# Mutating a helical minibinder against a tRNA methyltransferase

Target, tRNA (guanine-N(7)-)-methyltransferase from Myxococcia: MIFSIEDDAPIVRDLLPDWRARFGEAGGRLELEIGCGHGGFALGFARAFPERALVGIEQRRKFAAELAAKGARHGLSNLLVLNGDARLLAPRLFAAGSLAAIHVHFPDPWWKRRHHRRRLVDDRMSALLLGLLAPGGVLDFRTDVERYAREAVVRLEEVGFRNAAGPGRFAEAAPDEIPSTRERRYLASGEPVWRLRLVKA

Starting design, an 84-residue minibinder: GNKEFEKFIKKMEEALKALKDIVKDNPELKRMYDILKKQFDLFKEMFAKYKAKGGKDKDEDEDLADLAEAVASLLKRLIKAILK

Here is the predicted structure of the unmutated complex.
Amino acid sequence: MIFSIEDDAPIVRDLLPDWRARFGEAGGRLELEIGCGHGGFALGFARAFPERALVGIEQRRKFAAELAAKGARHGLSNLLVLNGDARLLAPRLFAAGSLAAIHVHFPDPWWKRRHHRRRLVDDRMSALLLGLLAPGGVLDFRTDVERYAREAVVRLEEVGFRNAAGPGRFAEAAPDEIPSTRERRYLASGEPVWRLRLVKA
Amino acid sequence: GNKEFEKFIKKMEEALKALKDIVKDNPELKRMYDILKKQFDLFKEMFAKYKAKGGKDKDEDEDLADLAEAVASLLKRLIKAILK
Repeated sequence: MIFSIEDDAPIVRDLLPDWRARFGEAGGRLELEIGCGHGGFALGFARAFPERALVGIEQRRKFAAELAAKGARHGLSNLLVLNGDARLLAPRLFAAGSLAAIHVHFPDPWWKRRHHRRRLVDDRMSALLLGLLAPGGVLDFRTDVERYAREAVVRLEEVGFRNAAGPGRFAEAAPDEIPSTRERRYLASGEPVWRLRLVKA
Repeated sequence: GNKEFEKFIKKMEEALKALKDIVKDNPELKRMYDILKKQFDLFKEMFAKYKAKGGKDKDEDEDLADLAEAVASLLKRLIKAILK
């Protein structure tokens, strides 16, 4: 079942959602995508892995609404799309230690002069991501900006993530990896993608 | 449109048939092949519904084009992995 959020108004609940009731058996393996964009990853994931559930949080209302509509037309009951700020929503939606994976793909570059101080993956966000993951859970981070990747790997390892590729190293694409919308363009053009696959010990 | 999607299906069926034996003894390649095949099978299912409705819905046409592009990207990735 798929629904969309019409406004940026918070979906604030004192009780955590019953993800098993929402997703059935797939709710036993819950994953989060932060910043779905046009939804290439979310749709591809939901199609490829019907036994896994994905919650996508997209800040831009139009993109969230369009993705939710696509998921419904595709019959993707293991996909839920929410409109909002993941930094505010994720701690209210998910118990600590409850996510099997978190996906952060091509976060907006904030290196413009006025925005370079507000990267999505800062110290507070890094701690939140680690806290939401179950033991053995995976953070799947992808960017097309090398400097961001190098800063992120250091920050994320310092907060406590174990790097599956070895300390400070970038990951190769996994055989079961689903390309995001932007990544499909880079596969066509040959441009590099920096991947971090980090694990909560 | 219909003509392009039908050509895509023919090309993909030929590719998957040719690749099946190539990937069967390599677990990583087989996993890539299976993901590709799942998404292609969904494309065929969605295309059949689109045709049954008359092949005119703009949203469904766009969804099919997007999925075809996703399938093509997975194929390119598999071919690159085979050629390594």

The site combines the target's helical residues G44, R47 and A48, the adjoining F49, and a loop running from E172 to P179 into a helix bearing R184, L187 and A188. Target residues K70, R73 and H74 add a basic patch. The binder presents helices 2 and 3 to this surface.

All structures here are computed, and every change in binding is a prediction that no measurement has confirmed. Each trial makes one mutation in the current lead, initially the starting design, and is judged against it.

## Target R184 and the surface around F49

Trial 1 is E69→W in binder helix 3, where the glutamate only grazes target R184. The mutation is predicted to be severely deleterious. The variant cannot be placed on the target with confidence, so its contacts are unknown; the indole may simply be too bulky here. E69 stays.

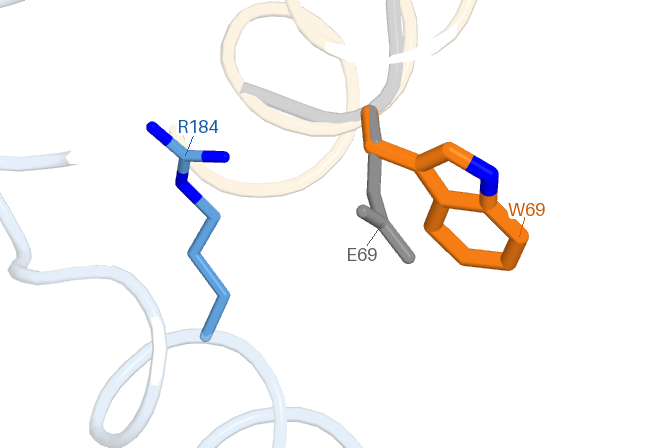
E69→W near target R184, with the variant laid onto the earlier design's pose, the old side chain gray, the new one orange and the target residue blue. Only one of the repeated predictions is pictured each time, with dashes for its possible hydrogen bonds; the text follows the consensus of the predictions, so the two can differ.

Trial 2 makes I35→F in helix 2. The isoleucine rests against target F49 and D176. Predicted affinity rises sharply, and this variant becomes the current lead. F35 keeps those neighbours and also reaches target A48 and I178, suggesting that the ring fills a largely nonpolar space more completely. Elsewhere, binder D66 gains a salt bridge and a backbone hydrogen bond with target R184, and binder S73 meets target P179, while binder K38 and Q39 lose some contacts with target G44, R47 and A48.

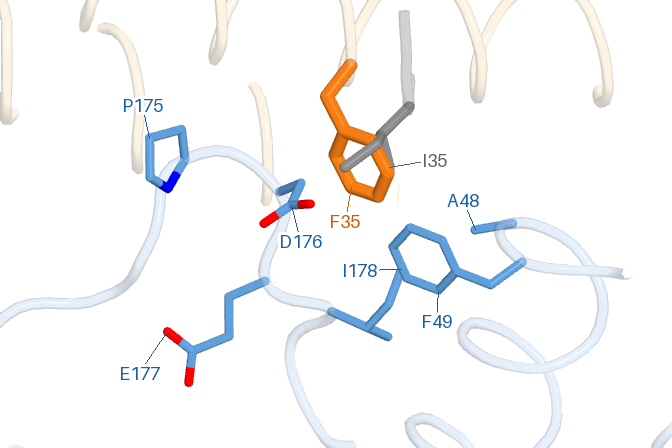
I35→F among target A48, F49 and P175 to I178.

## Helix 3 along the P179 loop

In trial 3, R77→M replaces an arginine that hydrogen-bonds to the target's E177 backbone, pairs with E183 and touches A173 and L187, but also lies near the target's positive R142 and R195. Predicted binding is essentially unchanged. Methionine retains only the L187 contact, so relief from charge repulsion may offset the lost polar bonds. The current lead keeps R77.

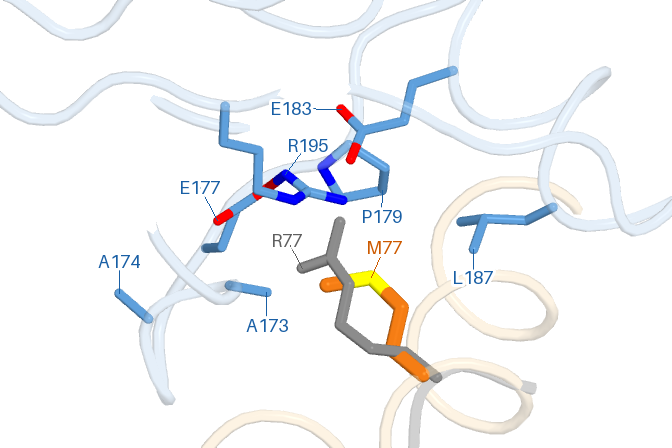
R77→M with target A173, E177, E183, L187 and R195.

Trial 4, A70→L, changes a helix 3 alanine in marginal contact with target P179 and R184. It is predicted to improve binding and is carried forward. Leucine sits against both residues, probably filling room that a methyl group leaves empty. Salt bridges shift too: binder D66 exchanges target R184 for K70, which also pairs with binder E62.

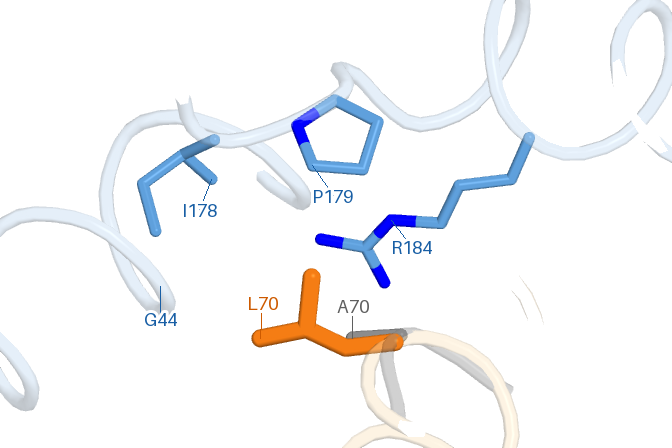
A70→L beside target G44, I178, P179 and R184.

Trial 5 tests L70→Y, replacing the leucine that now lies against target P179 and R184. Predicted affinity falls steeply, and L70 is retained. No reliable bound arrangement emerges. A plausible reading is that the space accommodates leucine but not a long, rigid aromatic side chain.

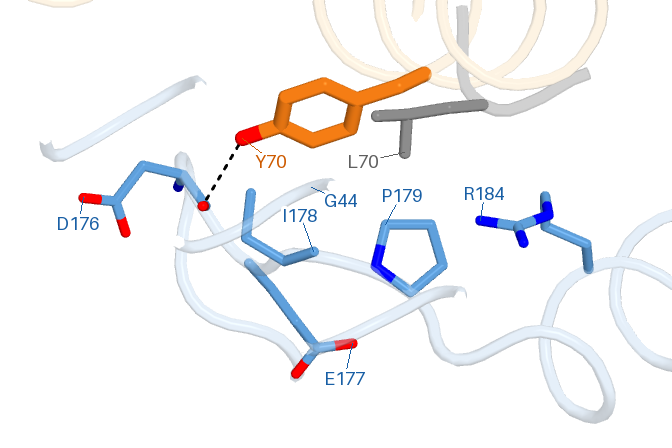
L70→Y with target G44, D176 to P179 and R184.

## The flanks at P175, R73 and A188

Trial 6 reverses a charge in helix 2 with E28→K, where the glutamate lightly brushes target P175. The change is predicted to be neutral and is not adopted. Lysine forms a salt bridge with target E172, but such a pair may be worth little if water competes for both charges.

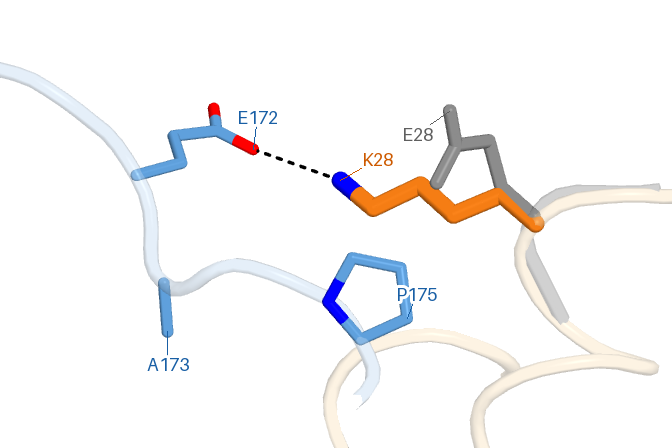
E28→K near target E172, A173 and P175.

Trial 7, D59→K, alters a helix 3 aspartate that contacts target R73 and forms a salt bridge with it. The reversal is predicted to be tolerated, without benefit. K59 still touches R73, now as a like charge, and binder E62 loses its bridge to target K70. These contacts look less favorable and do not explain the outcome. D59 remains.

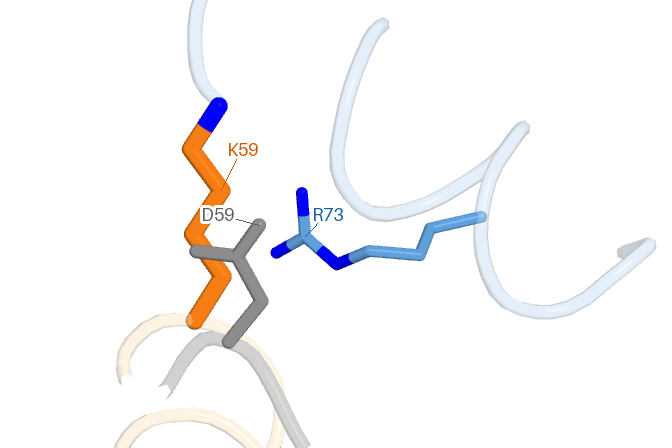
D59→K next to target R73.

Trial 8 introduces M32→H in helix 2, where methionine leans on target P175. Predicted binding is about the same, so M32 is kept. Histidine also meets the proline, which suggests that either side chain can cover it. Binder R77 meanwhile shifts its packing from target P179 to E177.

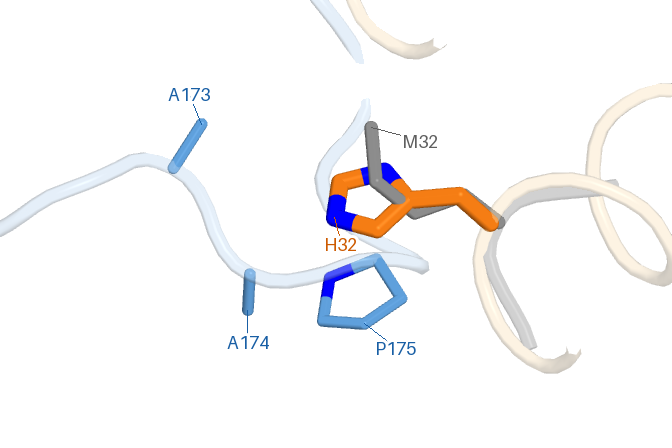
M32→H facing target A173, A174 and P175.

In trial 9, K76→E replaces a helix 3 lysine that touches target A188. The mutation is predicted to be neutral. Glutamate contacts the neighbouring L187 instead, and the sign of the charge seems to matter little beside these nonpolar residues. The current lead is unchanged.

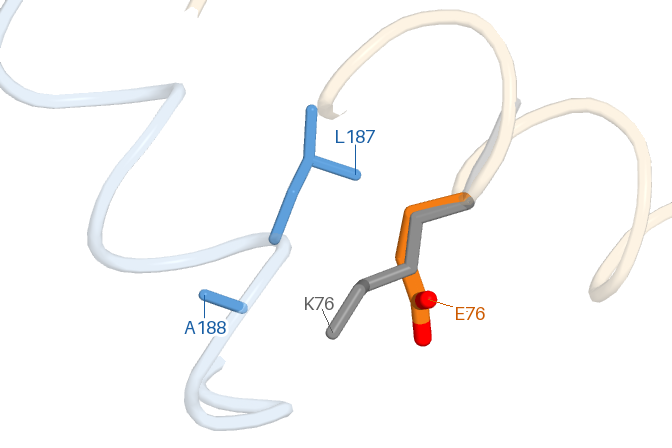
K76→E alongside target L187 and A188.

## Between target R47 and P179

Trial 10 is L67→F, at a helix 3 leucine that only just reaches target R47. It is predicted to be beneficial, and F67 joins F35 and L70 in the current lead. The ring lies against R47, and binder Q39 gains contact with target A48, although the bridge from binder E62 to target K70 is lost. Aromatic faces pair well with arginine through packing and cation–π attraction, either of which could contribute.

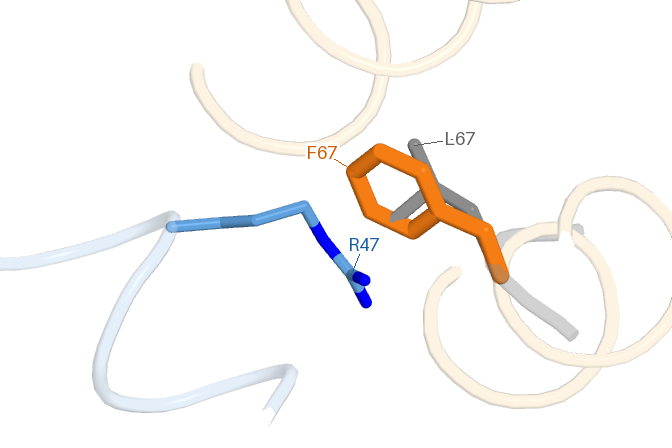
L67→F beside target R47.

Trial 11 makes L70→Q, exchanging the leucine against target P179 and R184 for a polar residue of similar size. Predicted affinity holds about level. Glutamine still touches P179 and hydrogen-bonds to target R47 and the backbones of G40 and P179. Binder D66 and E69 gain salt bridges with target R184, while D66 gives up target K70. The new hydrogen bonds may just repay the cost of removing water from the amide. L70 stays in place.

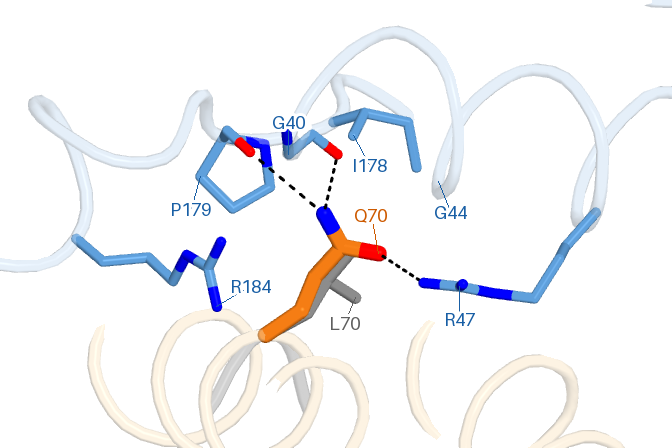
L70→Q among target G40, G44, R47, I178, P179 and R184.

## The binder's C-terminal stretch

Trial 12, K84→E, changes the binder's last residue, which forms a salt bridge with target E172. The mutation is predicted to be tolerated but brings no gain, and K84 is retained. Glutamate has no lasting target contact, and binder Q39 loses touch with target A48. As in trial 6, pairing with E172 appears to count for little.

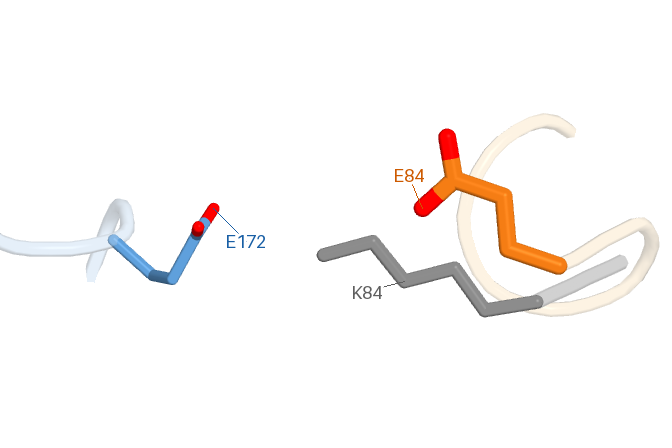
K84→E near target E172.

Trial 13 returns to the lysine beside target A188 with K76→I. Predicted binding is effectively unchanged. Isoleucine contacts target L187, binder K80 hydrogen-bonds to that residue's backbone, and binder E69 pairs with target R184. Since basic, acidic and nonpolar side chains fare alike, position 76 is probably peripheral. The mutation is not carried forward.

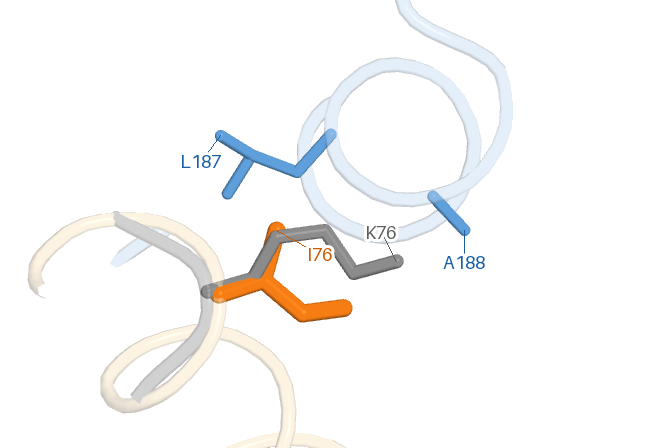
K76→I with target L187 and A188.

## Side chains facing F49 and R184

Trial 14 tests F35→L, where the ring contacts target A48, F49, D176 and I178. The mutation is predicted to impair binding, so F35 stays. Leucine keeps D176 and I178 but loses A48 and F49. Binder K38 gains a hydrogen bond to the A48 backbone and binder L42 meets target R47, while binder E69 parts from target R184. Both isoleucine and leucine trail phenylalanine, likely because neither spans this whole surface.

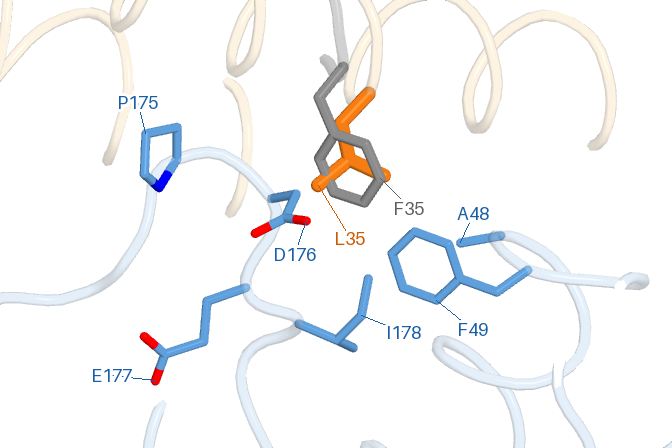
F35→L among target A48, F49 and P175 to I178.

Trial 15 is E69→V, at a glutamate that rests against target R184 in the current lead. The substitution is predicted to be neutral, and E69 is kept. Valine preserves the R184 contact, so the negative charge seems dispensable. This fits bulk as the problem with tryptophan in trial 1, though that mutation was made in an earlier design.

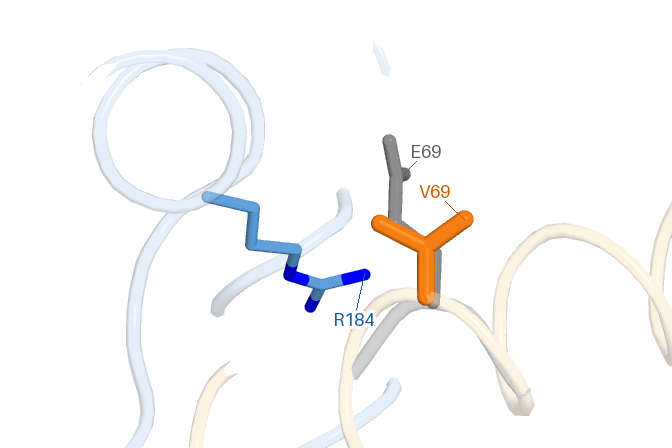
E69→V next to target R184.

## The interface as a whole

The best design overall carries I35→F, L67→F and A70→L. Its predicted binding is greatly improved over the start, and its interface is modelled with confidence.

Final design: GNKEFEKFIKKMEEALKALKDIVKDNPELKRMYDFLKKQFDLFKEMFAKYKAKGGKDKDEDEDLADFAELVASLLKRLIKAILK

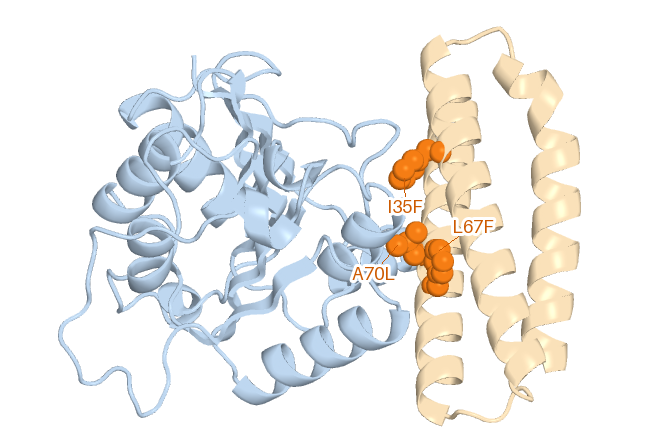
The final complex, with the target pale blue, the binder pale orange and the side chains that differ from the start as orange spheres.

The predictions favor well-fitted side chains where target R47, A48 and F49 meet the D176 to P179 loop. Binder position 35 gives the largest gain, with a phenylalanine that reaches from A48 and F49 to I178. Position 67 prefers phenylalanine to leucine against target R47. Position 70 calls for a medium-sized side chain beside target P179, either leucine for packing or glutamine with its hydrogen bonds.

Around this core, binder D59, D63 and D66 face the target's basic patch, though D59 tolerates charge reversal and the other two are untested. The mutations tried at binder positions 28, 32, 76, 77 and 84 leave predicted affinity about level, so adding a single outlying salt bridge looks unpromising. The changes to avoid are bulky aromatics where helix 3 meets target R184, namely tryptophan at 69 and tyrosine at 70, and a smaller aliphatic side chain in place of the ring at 35.